# Designing a minibinder against SH3 domain-binding glutamic acid-rich-like protein 3

The surface in question belongs to SH3 domain-binding glutamic acid-rich-like protein 3 from Clupeocephala. It combines helical stretches rich in arginine and lysine with loops that carry prolines, threonines and aliphatic side chains. The binder has 66 residues and two helices. All structures and binding outcomes here are computed predictions, and none comes from an assay.

Target sequence: MRKGTARSDNIQPVSTPKLFAVSDLRKTPKKVKSQQAEVMRILESKSIKYELIDISVGGAVRDEMRSKSGNPTAIPPQIFNEDQYCGNYDMFSEAVEADTVEQFLKIA

Starting binder sequence: NMTPEEKKLIRVKKRRKIITKLIELTQKYKQNGKMSPSTADTIIAALQKIYNKVEDEEWELEEKLQ

This is the structural model for those sequences.
């Protein structure tokens, strides 16, 4: 069963946000650790499914994150819906405060 | 009181921040027309490669200093 199914608009499946993050926490700066953990915590508390894209597997994935975000020095977490850039941690945090997370993720 | 590795980490962080500023400046010159898009893109690509190497070194040093 799909969780969080919206009943008013059921023509198309909800796309799944992608979260670029680092799974090898031994090398990860504390700021990155805490920010990506907070994004995951909030998405899970809202029952929003997401795909984790691990940039520690290689430079090609890191290059993809930076290219698609339009920021050559982007750091995780970076959030996308398909190929659309949603934002970084600061933008996500603003959406949480405004209660617009679903709009930020482009799933509403 | 700092070890050589701790001193190096401070230097590497400064280098990464300088490269970020150079990328931002190059993007500004592209946007305001002071630099051709082709030249700006070439410079940004080169700076991004250097940035990635410096960032890798920074994370390796942070691992050593845990």
């Amino acid at each position: 069963m799909r969780k969080g199914t919206a009943r008013s608009d059921n023509i198309q499946p909800v796309s799944t946000p992608k979260l670029f993050a680092v799974s090898d926490l031994r090398k990860t700066p504390k700021k990155v650790k805490s920010q990506q953990a907070e994004v995951m915590r909030i998405l899970e508390s809202k029952s929003i499914k997401y795909e984790l894209i691990d940039i520690s597997v290689g430079g090609a994935v890191r290059d993809e994150m930076r290219s698609k975000s339009g920021n050559p020095t982007a750091i995780p977490p970076q959030i996308f819906n398909e190929d659309q850039y949603c934002g970084n941690y600061d933008m996500f945090s603003e959406a949480v405060e405004a209660d617009t997370v679903e709009q930020f993720l482009k799933i509403a | 009181n700092m070890t050589p590795e701790e001193k190096k980490l401070i230097r590497v962080k400064k280098r990464r921040k300088i490269i970020t500023k150079l990328i931002e400046l190059t993007q500004k010159y592209k946007q305001n027309g002071k630099m051709s898009p082709s030249t700006a893109d070439t410079i940004i690509a080169a700076l991004q490669k250097i940035y990635n190497k410096v960032e890798d070194e920074e994370w390796e040093l942070e691992e050593k200093l845990q």

Each variant is made from the parent sequence, the best design up to that point, and is compared with it. Target residues are labelled as such, and all others belong to the binder.

## The two binder helices

The first variant, R15->M + Q48->E + E63->D, edits both helices of a starting design that has no reliable placement on the target, and so no contacts to consult. Its predicted affinity trails that of the parent sequence. Its placement is also uncertain, leaving the decline unexplained, and the edits are dropped.

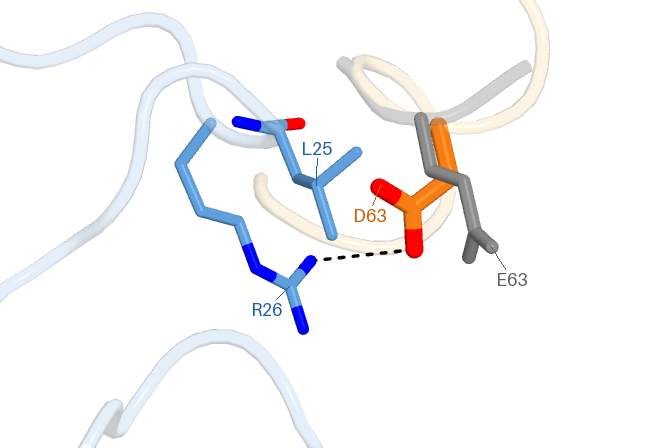
E63->D near target L25 and R26, with the old binder laid onto the new pose; close-ups show old side chains in gray, new ones in orange and target residues in blue. These views use one predicted model apiece and draw its polar contacts as dashes; only those that persist from model to model count as bonds in the text.

I23->V shortens a helix 1 side chain, again with no known contacts. Predicted affinity rises far above that of the parent sequence. The binder now has a defined pose, with V23 resting against target P72 and T73. Valine has one carbon fewer than isoleucine, which may let the helix sit closer to this loop. V23 is carried forward.

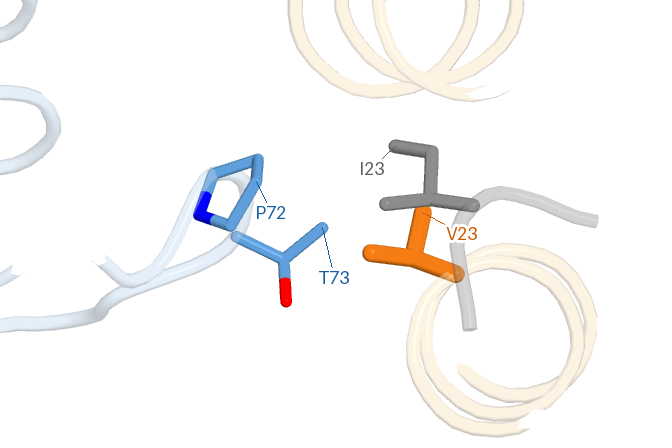
I23->V with target P72 and T73.

## Helix 2 and the binder's tail

Q48->M + E55->I + E62->K alters a long stretch of helix 2. Q48 lies against target P72 and hydrogen-bonds to its backbone, E55 forms salt bridges with target R62 and R66, and E62 touches target P29. Under these edits, the modelled interface becomes much weaker, and the pose is no longer dependable. Removing polar contacts while adding positive charge near a basic surface is a plausible cause, but the edits cannot be separated.

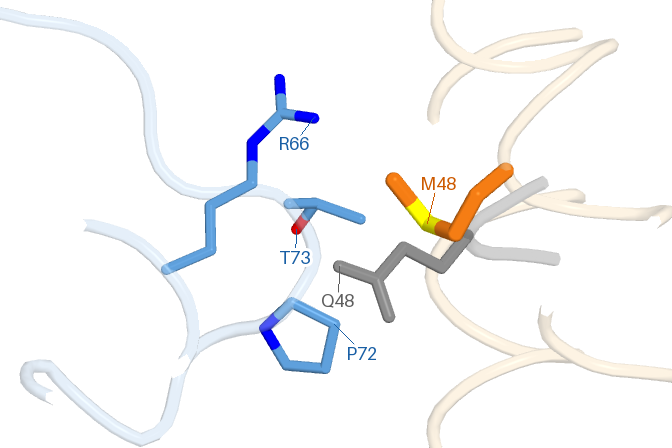
Q48->M with target R66, P72 and T73.

Q66->N shortens the last residue, which leans on target R26 and hydrogen-bonds to its backbone. Predicted binding comes out about equal to that of the parent sequence. N66 only grazes target R26, T28 and K33, so the lost bond probably contributes little, as is common at a chain end. Q66 stays.

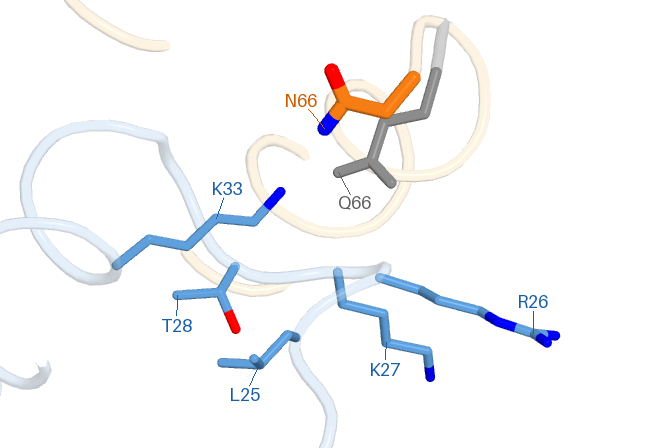
Q66->N with target L25, R26, K27, T28 and K33.

Y51->F removes the hydroxyl from a helix 2 ring that sits against target R66 and T73 and hydrogen-bonds to the T73 backbone. The computed verdict is improved binding. F51 keeps both packing partners without the bond. A partly buried hydroxyl must give up its water, and this one may not recover that cost. F51 joins the parent sequence.

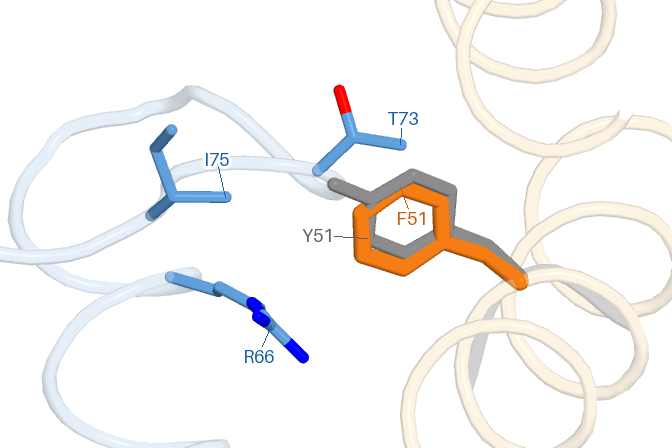
Y51->F with target R66, T73 and I75.

E63->D shortens an acid near the end of helix 2 that rests on target R26 and K27. The edit is predicted to destabilize the complex. D63 reaches only target K27. Since the charge is unchanged, shorter reach or aspartate's poorer fit in a helix may be responsible. E63 is retained.

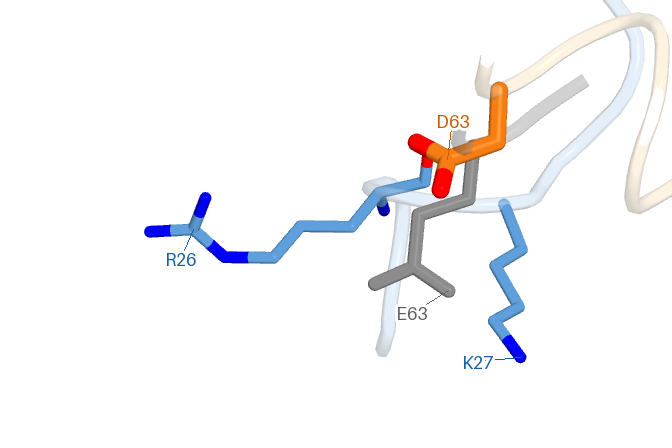
E63->D with target R26 and K27.

## The edges of the interface

T20->V swaps a hydroxyl for a methyl on helix 1, where T20 just brushes target T73. The predicted affinity roughly equals that of the parent sequence. V20 makes fuller contact with target T73, but Q27 loses its hydrogen bond to the backbone of target G70. The two effects may cancel, and T20 stays.

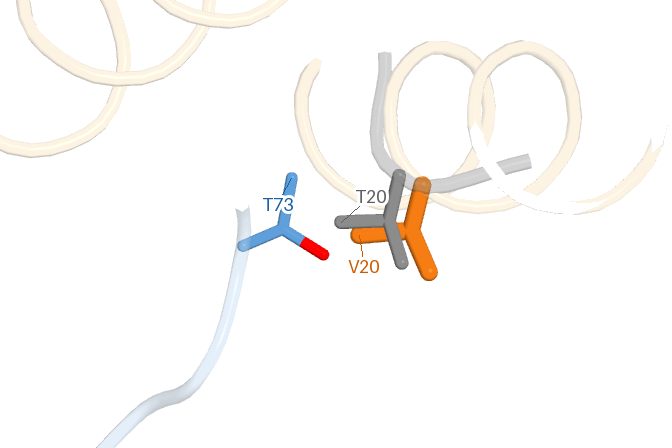
T20->V with target T73.

Q66->N returns, now with F51 present, and the glutamine again starts against target R26, bonded to its backbone. Modelled affinity stays about level with the parent sequence. N66 makes only glancing contact with target R26 and K33, further suggesting a tolerant position. The edit is not kept.

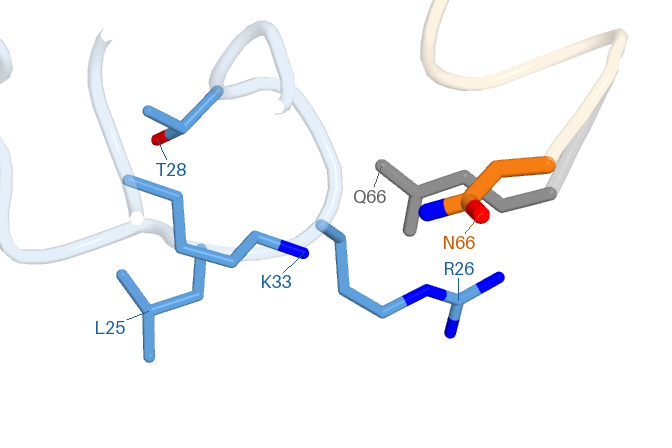
Q66->N with target L25, R26, T28 and K33.

E63->N both shortens and neutralizes the side chain lying on target R26 and K27. The predicted interface becomes far weaker. N63 scarcely reaches either residue. In this parent sequence, length and negative charge both seem useful beside the basic pair, and E63 remains.

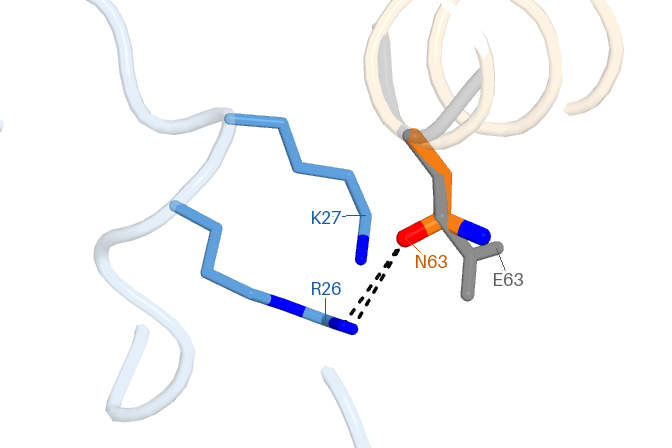
E63->N with target R26 and K27, the old binder laid onto the new pose.

Q48->M + W59->Q + E62->F replaces the glutamine bonded to target P72, the tryptophan spread over target V22, K27, T28 and P29, and the glutamate on target P29. Computed binding comes out about the same as for the parent sequence. M48 contacts target P72 and T73, Q59 hydrogen-bonds to the target K27 backbone, and F62 covers target K27, T28 and P29. Elsewhere, I44 leaves target P72, and F51 and N52 lose target R66. The new ring may partly stand in for the tryptophan, but the variant is not adopted.

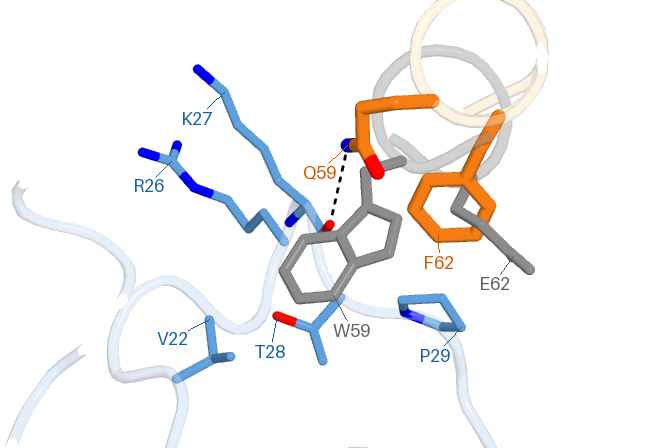
W59->Q + E62->F with target V22, R26, K27, T28 and P29.

## The target's arginine pair and its surroundings

T20->V + N52->D + E63->N edits the light contact with target T73, a helix 2 asparagine hydrogen-bonded to target R66, and the glutamate on target R26 and K27. The predicted verdict is sharply reduced binding, with no trustworthy pose. E63->N alone is already costly in this background, so this variant says little about the other edits.

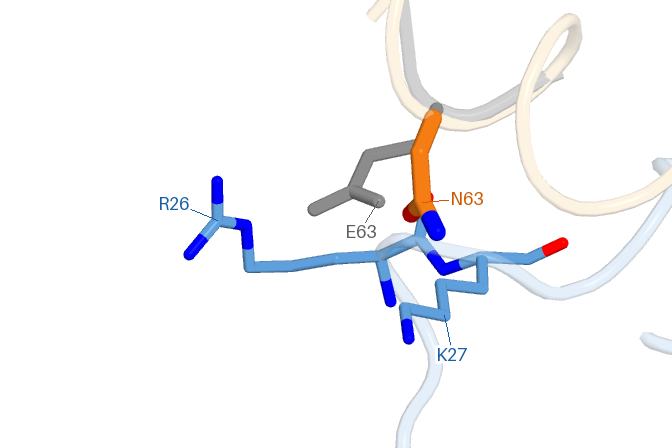
E63->N with target R26 and K27, the variant laid onto the earlier design's pose.

I43->T + E55->S + E62->D changes a helix 2 residue with no lasting target contact, the acid bridging target R62 and R66, and the acid on target P29. Together they destabilize the modelled complex. Neither T43 nor S55 engages the target steadily, and D56 loses its salt bridge to target R62. D62 keeps target P29 and adds a hydrogen bond to the target K30 backbone, which apparently cannot offset the losses. The parent sequence stands.

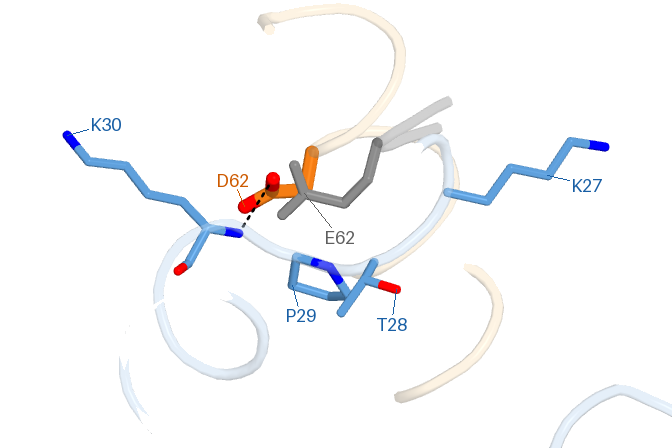
E62->D with target K27, T28, P29 and K30.

N52->D, by itself, puts a charge on the residue that hydrogen-bonds to target R66. Its predicted affinity trails the parent sequence by a wide margin. Yet D52 lies against target R62 and forms salt bridges with both arginines, while F51 gains target I75. D52 also sits close to target D63, and that repulsion, with E55 and D56 already nearby, may outweigh the gains. N52 stays.

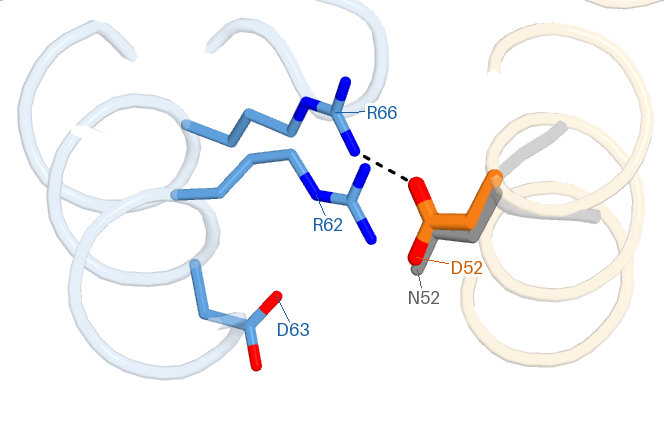
N52->D with target R62, D63 and R66.

E55->D shortens the acid that bridges target R62 and R66. Predicted affinity sinks far below that of the parent sequence, and the binder loses its defined placement. Charge alone is evidently insufficient. Aspartate may be too short to reach the arginines, and it offers little nonpolar surface in exchange. The edit is discarded.

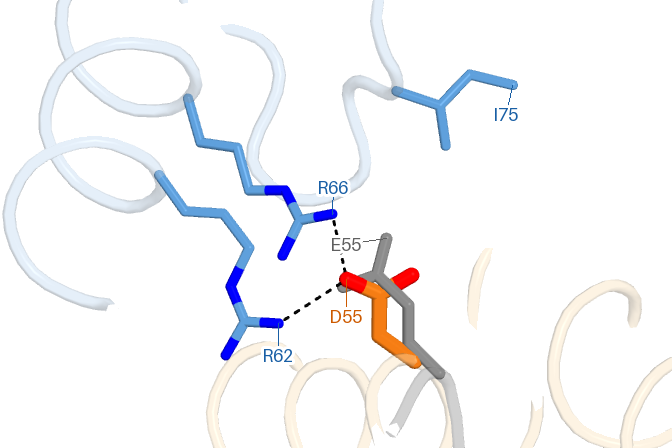
E55->D with target R62, R66 and I75.

F51->L + E55->N + E58->K replaces the ring on target R66 and T73, the acid paired with target R62 and R66, and a helix 2 glutamate that skims target P29. The computed interface becomes much weaker, with no reliable pose. The smaller side chains and the added positive charge could each contribute, and none is kept.

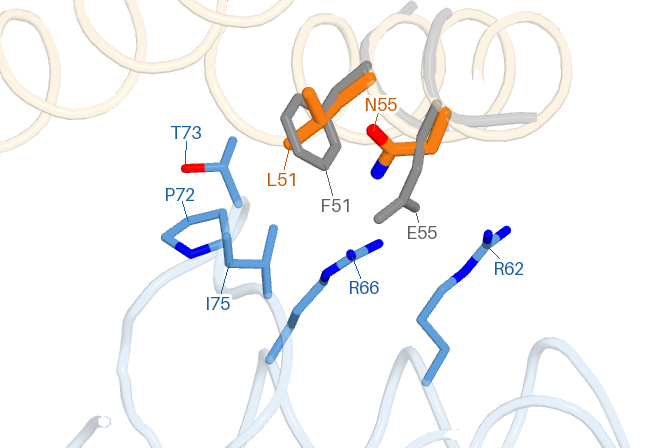
F51->L + E55->N with target R62, R66, P72, T73 and I75, the variant laid onto the earlier design's pose.

I44->V + D56->E + W59->M alters helix 2 contacts with target P72, with target R62, and with the target patch of V22, K27, T28 and P29, respectively. Predicted binding comes out weaker than for the parent sequence. V44 keeps its partner, E56 has no steady one, and M59 touches only target K27. The hydrogen bonds from Q27 to target G70 and from N52 to target R66 vanish, as does E55's salt bridge to target R62. Losing the broad ring without a replacement may loosen the helix, though no edit is isolated. The variant is set aside.

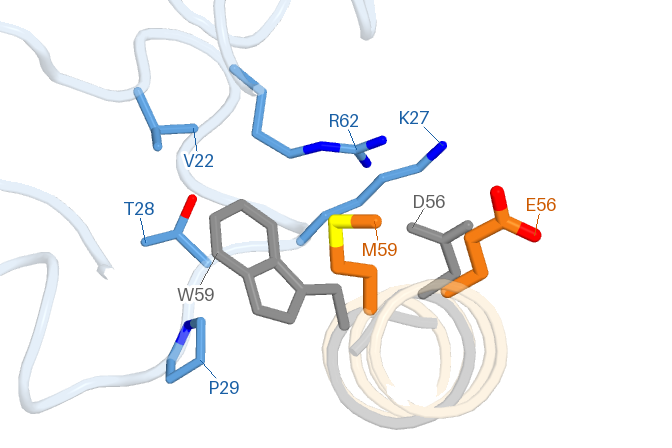
D56->E + W59->M with target V22, K27, T28, P29 and R62.

N52->D + E55->Q + E62->M edits the hydrogen bond to target R66, the salt bridges to target R62 and R66, and the contact with target P29. The modelled verdict is greatly reduced binding. D52 takes over both salt bridges but again lies near target D63. Q55 only brushes target R66 and I75, and M62 stays on target P29. Simply moving the charge from 55 to 52 does not appear to be enough, and the parent sequence is unchanged.

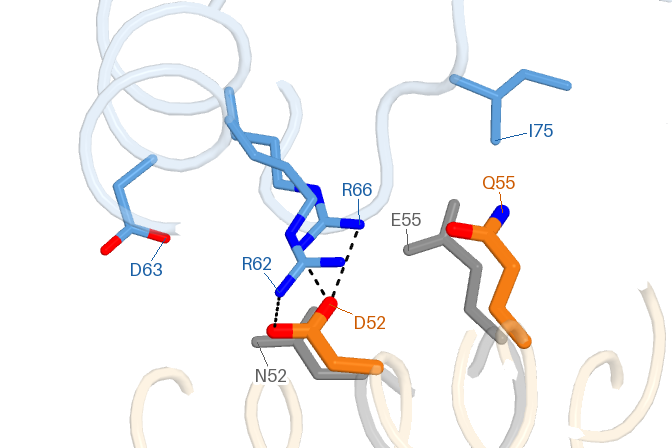
N52->D + E55->Q with target R62, D63, R66 and I75.

K28->E + E55->L + E63->N changes a helix 1 lysine with no steady target contact, the acid on the target's arginine pair, and the acid on target R26 and K27. The combination is predicted to stabilize the complex. L55 settles on target I75, F51 gains the same partner, and W59 reaches target V32. D56 loses its salt bridge to target R62, E28 makes no lasting contact, and N63 lightly touches the target from R26 to K30.

Nonpolar packing seems to replace the salt bridges. Leucine may fit where the earlier isoleucine does not, though the two have different accompanying edits. No edit can take sole credit, and all three are carried forward, including the previously costly E63->N.

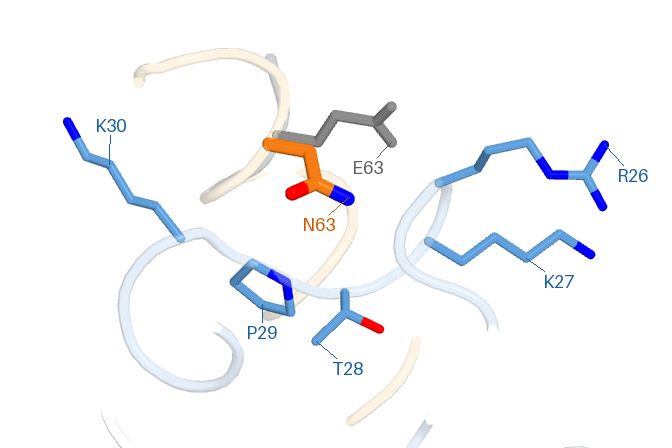
E63->N with target R26, K27, T28, P29 and K30, the old binder laid onto the new pose.

T20->V + N52->D + Q66->N edits the faint contact with target T73, the hydrogen bond to target R66, and the tail residue, now bonded to the target K30 backbone. Its predicted affinity exceeds that of the parent sequence. V20 still only grazes target T73, while N66 rests on target K30 with a backbone hydrogen bond. D52 bridges target R62 and R66, this time with no close approach to target D63. The packing around L55 may position the aspartate better. The other two edits are neutral in earlier backgrounds, which points to D52 without proving it responsible. All three are kept.

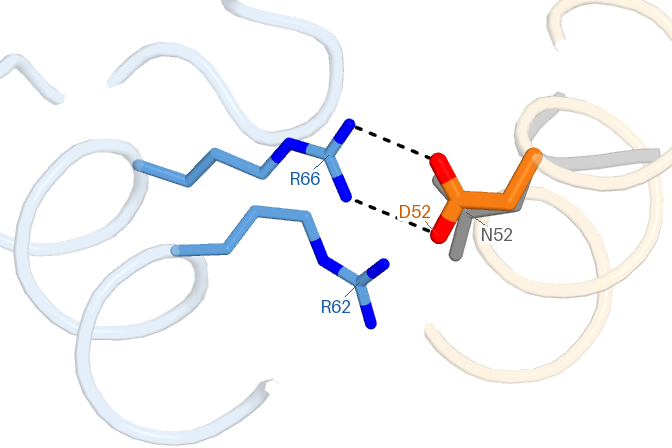
N52->D with target R62 and R66.

## The interface as a whole

That last variant is the best overall, with a confidently modelled interface and far better predicted binding than the starting design.

Final binder sequence: NMTPEEKKLIRVKKRRKIIVKLVELTQEYKQNGKMSPSTADTIIAALQKIFDKVLDEEWELENKLN

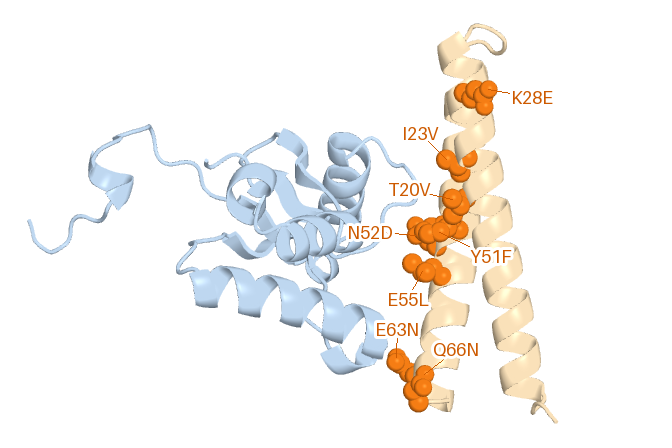
The whole final complex, with the target in pale blue, the binder in pale orange and side chains that differ from the start as orange spheres.

The predictions favor close packing on the target's P72 and T73 loop. V23 covers both residues, while Q27, I44 and Q48 gather around target P72, with Q48 bonding to its backbone. Valine is preferred to isoleucine at 23, and phenylalanine to tyrosine at 51, where the ring meets target R66, T73 and I75.

For the target's R62 and R66, the favored arrangement is aspartate at 52 together with leucine at 55 against target I75. Without that leucine, the models prefer N52 with E55. Further along, a large aromatic side chain suits the target's V22, P29 and V32, supplied here by W59, with E62 also on target P29. N63 and N66 add hydrogen bonds at target K27 and K30, though positions 66 and 20 appear tolerant.

The predictions argue against short polar residues at 55, an acid pressed close to target D63, and removing the ring at 59 without replacement. They also disfavor shortening E63 on its own. Edits at 52 and 63 fare differently as the surrounding sequence changes, so each needs to be judged together with its neighbors.